Designing a minibinder against a DUF934 domain-containing protein from Burkholderiales

Target sequence: MPEASHPDHLIRAGRLQADDARLFTPEADGPADQTPPDEPGWLVTLATWKAAAATLRARRHPVGVQLPPDARLDELTGPDGELDRAALSFIAIEFPVYTDGRGYSLAQLLRRRYGWDGELRAVGDVMIDTIHYQARVGFDSFLVKPGHDPQRALAAFRTFSVHYQHTYPAPLAA

Starting binder sequence: RLRERLREIARIYRERGDYREAARRFAEIQRRYGMPAYVDDDEEYGREAFEVQLDMLLHLSPPLIERIERAAQ

Predicted structure:
Amino acid sequence: MPEASHPDHLIRAGRLQADDARLFTPEADGPADQTPPDEPGWLVTLATWKAAAATLRARRHPVGVQLPPDARLDELTGPDGELDRAALSFIAIEFPVYTDGRGYSLAQLLRRRYGWDGELRAVGDVMIDTIHYQARVGFDSFLVKPGHDPQRALAAFRTFSVHYQHTYPAPLAA
Amino acid sequence: RLRERLREIARIYRERGDYREAARRFAEIQRRYGMPAYVDDDEEYGREAFEVQLDMLLHLSPPLIERIERAAQ
């Protein structure tokens, strides 16, 4: 079983909480379409989602899907070009380094083009200084990286009156 | 230095509407400063990605901008 995060580094719904998501790691020697047990709290990679989408959509418990920064969103949608809100408990986007801007573009596409109204989580190189811009483009939960003070990150997040509704300012406005 | 270069790219884009020139300049800055560069041959998606990624960098705090600059030296 993947180990839960300790201490509380997840900012969600305006407060700190433990990261209760468990990232599924398929066995290297096994089939590509391996899936986690049908229980709440599982997070799969986009590769696993692509390989096992039919099985994952048929589960009693939806899964989170973690996207790399170079993800193609058409690998996440169903045959109708739509996101399966019932099968996806949340979408996480990985920021390998804070200077990687691709995750902001994915978030904006998800919110503006695909109409994703569920939880959108920033993971990876997530820190106080980046959370404002992540919230601006539609992220509404943030797994603060180890070594950064999550209480200070939450305080900084609260200082800005960023709306967590699905209305986002246009980029390069001025 | 980095912030000034980014502002100039934003000005060129807003004043001229020349997405391809602005995107080319932005990609060069990303490479020069060790940031992952984004390239997309779909102009509509590429334009939106350019806009949000440039805007994000324009909103970084001064300490992070300085960190990027130091890492590029």

Every structure and every effect on binding described here is computed by a predictive model, not measured.

Q: With the starting design as the baseline, what happens on changing arginine 67 to tyrosine in the binder's fourth helix?

A: Computed binding goes down sharply, and the baseline stays. Both side chains lie against target Tyr98, so the contacts do not explain the loss. Arginine's charge or flexibility may matter here.

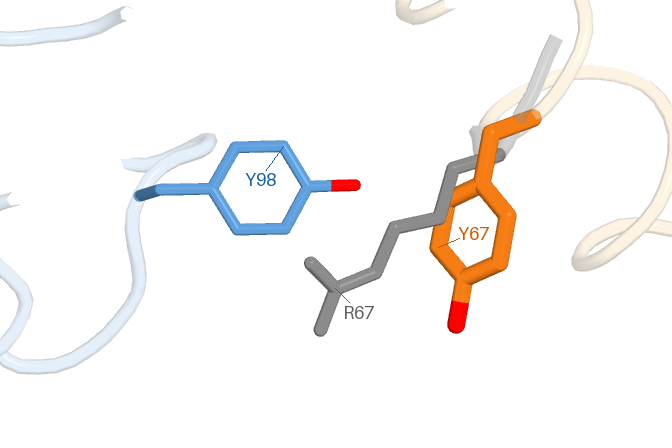
Arginine 67 to tyrosine beside target Tyr98, with the old side chain in gray, the new one in orange and the target in blue. Dashes in these pictures mark polar contacts in a single prediction; only those that persist from model to model count as bonds in the text.

Q: What does histidine 59 to leucine do in the binder's third helix?

A: The candidate comes out about level in the prediction and is not kept. Histidine rests on target Tyr133, which leucine only grazes. The binder shifts, giving up salt bridges to target Arg113 while its loop gains backbone hydrogen bonds to target Gly101 and Ser105. These changes may offset each other.

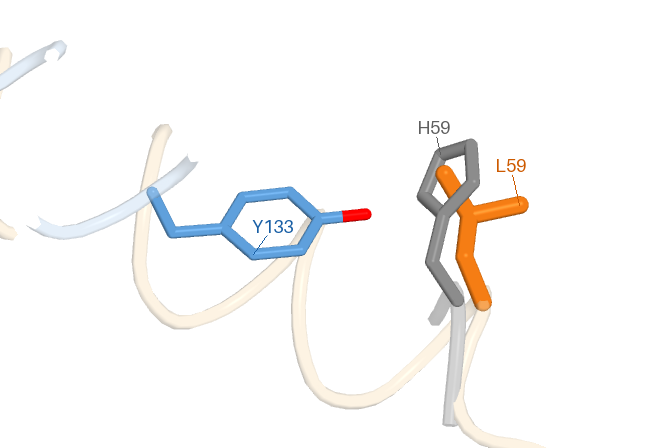
Histidine 59 to leucine near target Tyr133, with the old binder laid onto the new pose.

Q: How does methionine 35 to valine, in a binder loop, fare?

A: It underperforms in silico, so methionine stays. Either residue touches target Thr99, and binder Gln53 even gains contact with target Arg102. The contacts offer no clear cause, though a short, branched side chain may suit this loop less well.

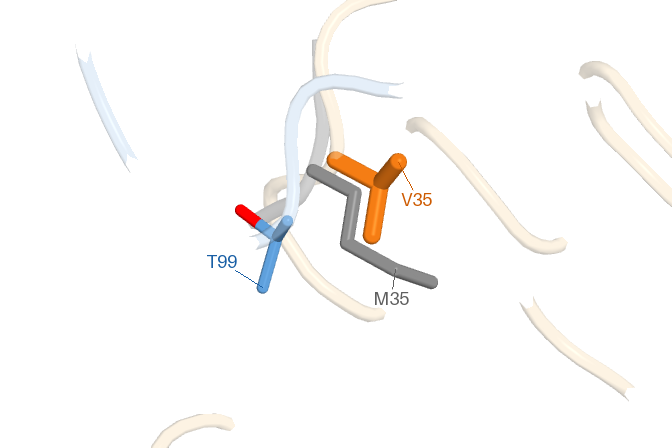
Methionine 35 to valine beside target Thr99.

Q: What follows from pairing tyrosine 38 to histidine, in that loop, with tyrosine 45 to arginine, in the third helix?

A: The modelled interaction gets stronger, and both substitutions enter the baseline. Binder His38 only brushes target Arg102, where tyrosine made fuller contact, and binder Met35 leaves target Thr99. Binder Arg45 still lies against target Leu109, as its long hydrocarbon stem allows. None of this explains the gain, and neither substitution can be credited alone.

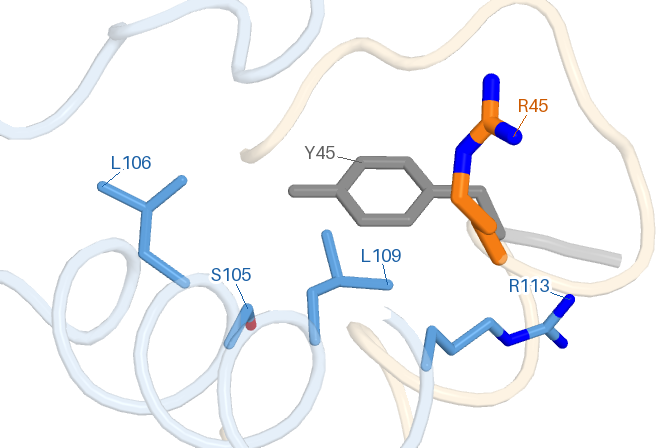
Tyrosine 45 to arginine among target Ser105, Leu106, Leu109 and Arg113.

Q: Back in the fourth helix, what is the effect of arginine 67 to methionine?

A: This candidate is less likely to bind, by the model, and is dropped. Methionine keeps the contact with target Tyr98, just as tyrosine did. Since both neutral replacements fall behind, arginine's charged tip may contribute something beyond packing.

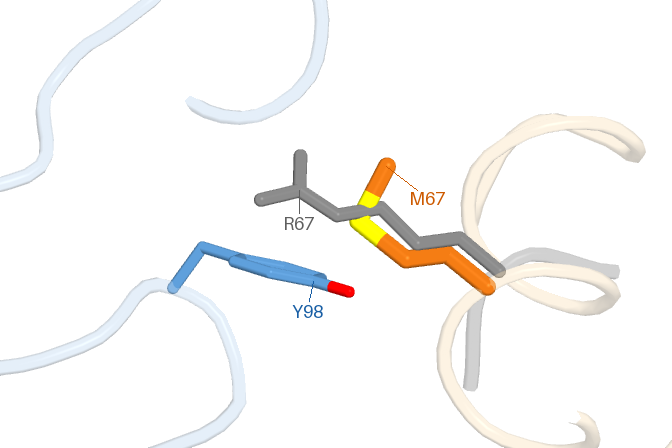
Arginine 67 to methionine beside target Tyr98.

Q: What about serine 61 to asparagine, in the loop before the binder's fourth helix?

A: Computed binding is essentially unchanged, and serine stays. Both side chains hydrogen-bond to target Asp129, suggesting that either small donor can satisfy this carboxylate.

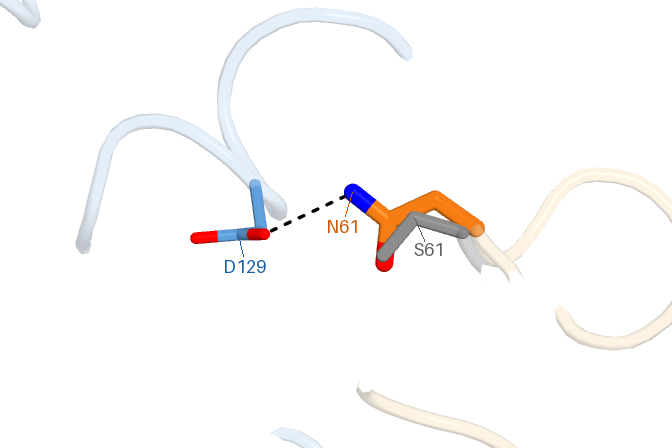
Serine 61 to asparagine beside target Asp129.

Q: How does the design respond to aspartate 55 to serine, in its third helix?

A: The modelled interaction gets weaker, so aspartate is retained. It forms a salt bridge with target Arg136, hydrogen-bonds to target Tyr133 and the backbone of Leu172, and touches target Pro171. Serine, shorter and uncharged, scarcely reaches Tyr133. The binder also moves and loses its salt bridges to target Arg113, suggesting that Asp55 anchors the helix.

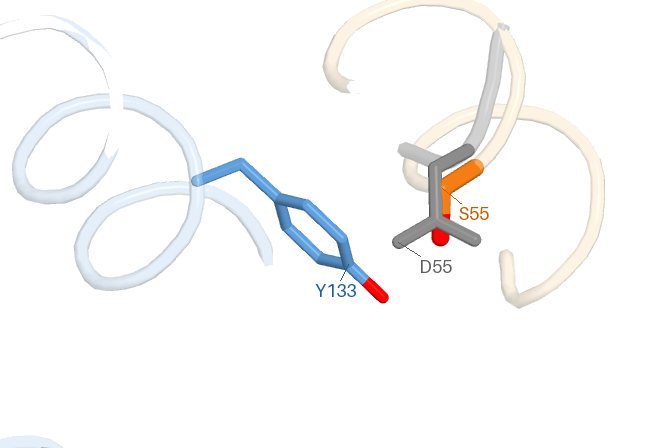
Aspartate 55 to serine near target Tyr133, with the old binder laid onto the new pose.

Q: What comes of proline 36 to asparagine, in the binder's earlier loop?

A: It comes out behind in the prediction and is set aside. Asparagine preserves proline's contacts with target Asp100 and Arg102 and adds a hydrogen bond to Asp100. Proline's rigid ring may shape the loop in a way that is worth more than the added bond.

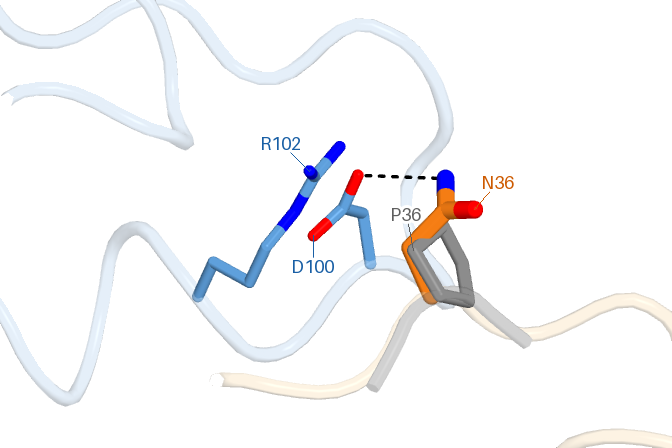
Proline 36 to asparagine beside target Asp100 and Arg102.

Q: What does isoleucine 68 to threonine do in the binder's fourth helix?

A: Computed binding goes up, and this becomes the baseline. Isoleucine simply rests against target Tyr98 and Thr99, whereas threonine hydrogen-bonds with Tyr98, including through the backbone. Elsewhere, binder His59 gains a hydrogen bond to target Arg136 and binder Met35 returns to Thr99. A small hydroxyl-bearing residue plausibly suits this partly polar target loop.

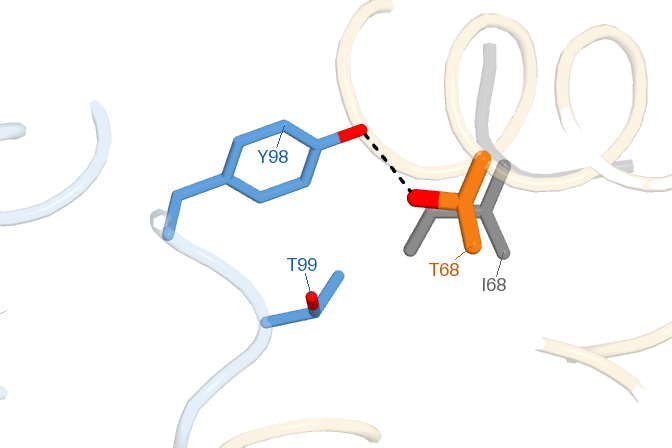
Isoleucine 68 to threonine beside target Tyr98 and Thr99.

Q: How does glutamine 53 to glutamate, in the binder's third helix, fare?

A: It outperforms the baseline in silico and is carried forward. Both residues sit against target Gly101 and hydrogen-bond to target Ser105. With the contacts unchanged, charge is the likely difference: a carboxylate may accept that bond more strongly or attract nearby target Arg102.

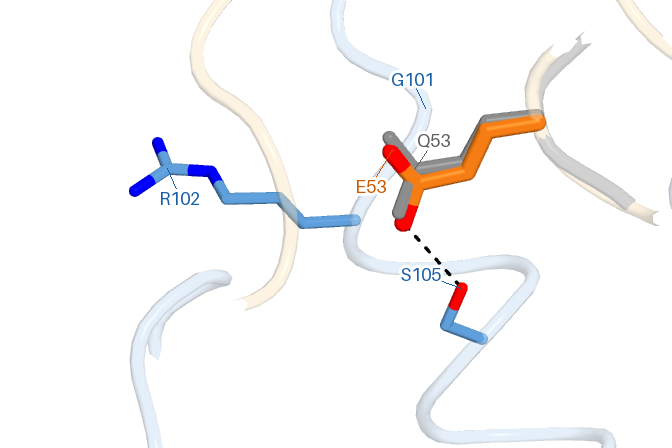
Glutamine 53 to glutamate among target Gly101, Arg102 and Ser105.

Q: What happens when histidine 38 to phenylalanine, in the binder's loop, accompanies methionine 56 to valine, in its third helix?

A: The modelled interaction gets much weaker, and neither is kept. Phenylalanine extends histidine's contact with target Ser105 to Arg102, Leu106 and Leu109. Valine, like methionine, meets target Tyr104 and Tyr133, but binder Val52 loses target Tyr133 and Pro171, and binder Arg14 loses target Leu172. Valine may fill the space poorly, or phenylalanine may nudge the binder aside. Their effects cannot be separated.

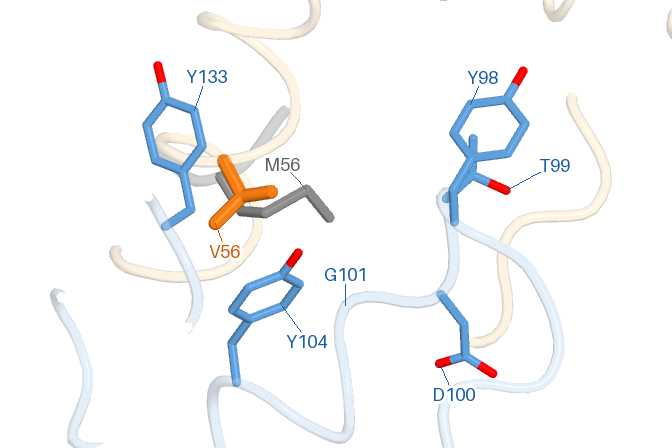
Methionine 56 to valine with target Tyr104, Tyr133 and the loop from Tyr98 to Gly101.

Q: What results from arginine 45 to glutamate together with glutamate 53 to glutamine, both in the binder's third helix?

A: The pair underperforms in silico, leaving the baseline as it is. Binder Glu45 turns a like-charge encounter with target Arg113 into a salt bridge, but gives up contact with target Leu109. Binder Gln53 still meets target Gly101 and Ser105, yet it undoes an earlier gain. That reversal may explain the decline, so the effect of Glu45 remains uncertain.

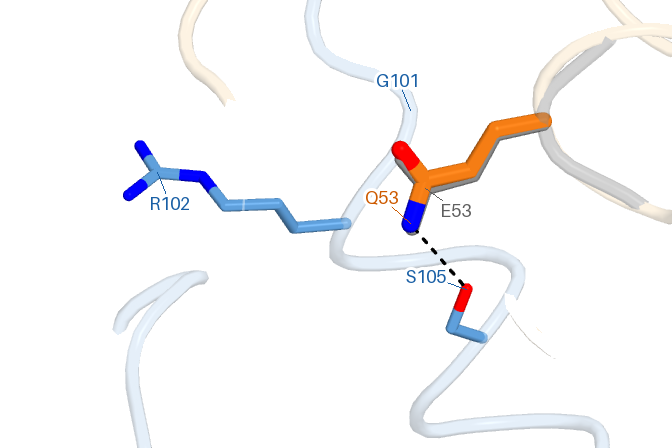
Glutamate 53 to glutamine among target Gly101, Arg102 and Ser105.

Q: In the same helix, what about alanine 49 to glycine plus glutamate 51 to aspartate?

A: The candidate falls far behind in the prediction and is discarded. Binder position 49 hardly reaches target Ser105 either way. The shorter aspartate loses glutamate's contact with target Leu172, which also parts from binder Tyr13 and Arg14, while binder Val52 loses target Pro171. A looser hold on the target's tail could be responsible, as could glycine's tendency to destabilize helices.

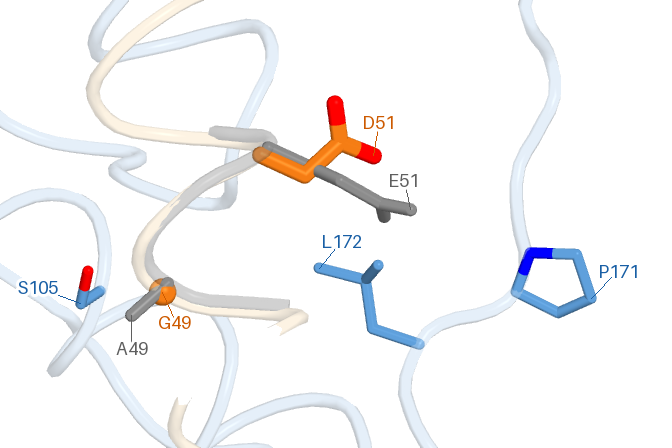
Alanine 49 to glycine and glutamate 51 to aspartate, with target Ser105, Pro171 and Leu172.

Q: What is the effect of leucine 64 to isoleucine, in the binder's fourth helix?

A: Computed binding goes down, so leucine remains. Isoleucine still touches target Tyr98 and Asp129, but lacks the contact with target Met127 and the backbone hydrogen bond to Tyr98. Binder Leu60 and Ser61 also lose packing. The two side chains are isomers, so branching nearer the backbone probably spoils the fit.

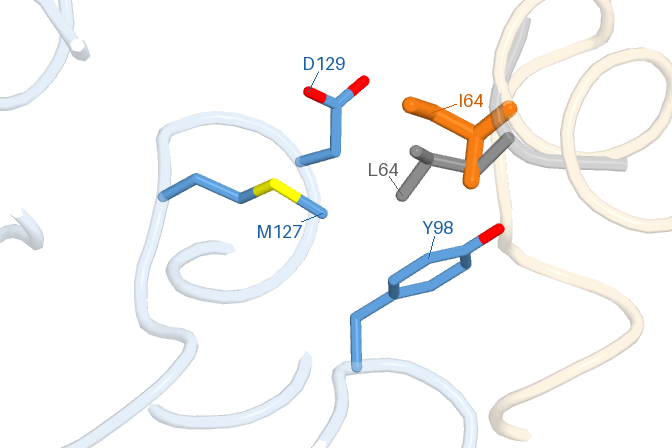
Leucine 64 to isoleucine among target Tyr98, Met127 and Asp129.

Q: How do methionine 56 to glutamate and histidine 59 to tryptophan fare together in the binder's third helix?

A: By the model, this candidate is far less likely to bind, and the baseline stands. Beforehand, methionine lies against target Tyr104 and Tyr133, while histidine touches Tyr133 and hydrogen-bonds to target Arg136. Afterwards the binder cannot be placed reliably, so its contacts are unknown. Burying a charge among aromatic rings and crowding the site with tryptophan are both possible causes.

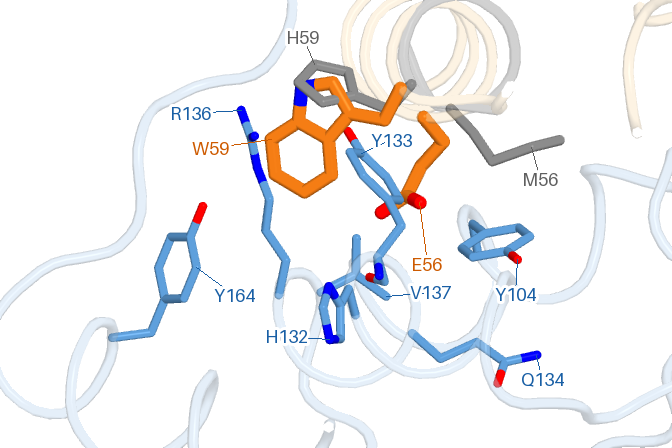
Methionine 56 to glutamate and histidine 59 to tryptophan, laid onto the earlier design's pose near target Tyr104, Tyr133 and Arg136.

Q: What does glutamate 48 to lysine do in that helix?

A: The modelled interaction weakens, and glutamate is kept. Its salt bridge with target Arg113 gives way to a lysine contact with target Gln108. The binder shifts, pulling its Tyr13, Arg14 and Glu51 off target Leu172. Reversing the charge near Arg113 plausibly drives that movement.

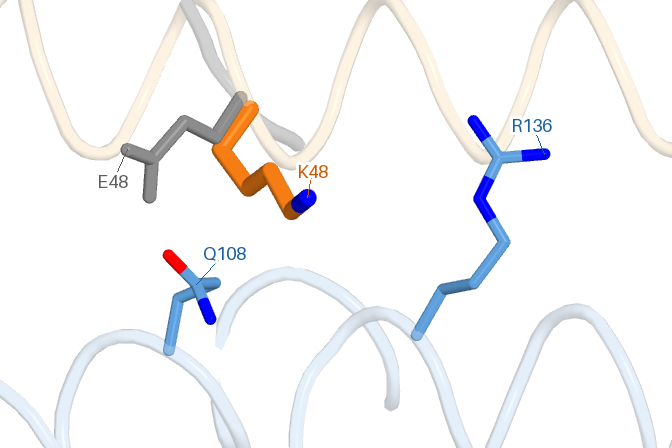
Glutamate 48 to lysine with target Gln108 and Arg136, the old binder laid onto the new pose.

The best design overall carries tyrosine 38 to histidine, tyrosine 45 to arginine, glutamine 53 to glutamate and isoleucine 68 to threonine. It comes out far ahead of the start in the prediction, with a confidently modelled interface.

Final binder sequence: RLRERLREIARIYRERGDYREAARRFAEIQRRYGMPAHVDDDEERGREAFEVELDMLLHLSPPLIERTERAAQ

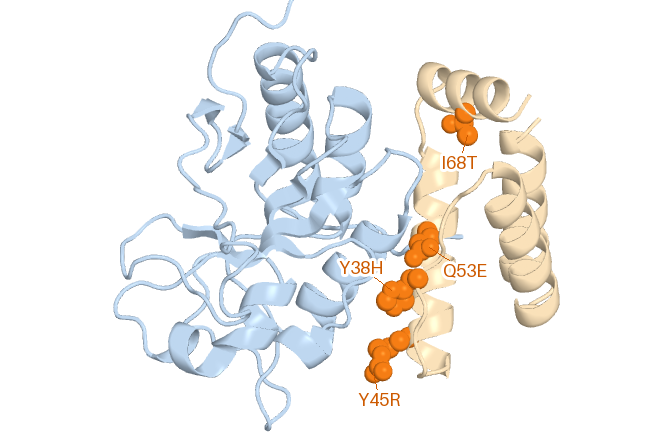
The whole final complex, with the target in pale blue, the binder in pale orange and side chains that differ from the start as orange spheres.

The predictions favor an interface carried by the binder's third helix, with well-placed acidic side chains: Glu48 facing target Arg113, Glu53 at target Ser105, and Asp55 linking target Tyr133, Arg136 and Leu172. Binder Val52 and Met56 supply nonpolar packing against target Tyr104 and Tyr133, while binder Tyr13, Arg14, Glu51 and Leu54 gather around Leu172 in the target's tail.

Around target Tyr98, the model prefers leucine at binder position 64, arginine at 67 and a hydrogen-bonding threonine at 68. It also favors binder Met35 and Pro36, and His38 with Arg45 as a pair, while accepting serine or asparagine at 61 and histidine or leucine at 59.

The predictions argue against removing the charge at binder position 55 or 67, or reversing it at 48. Valine or glutamate at 56, glycine at 49 and aspartate at 51 are suspect too, though each appears only alongside another substitution. An added hydrogen bond or salt bridge does not by itself ensure better computed binding.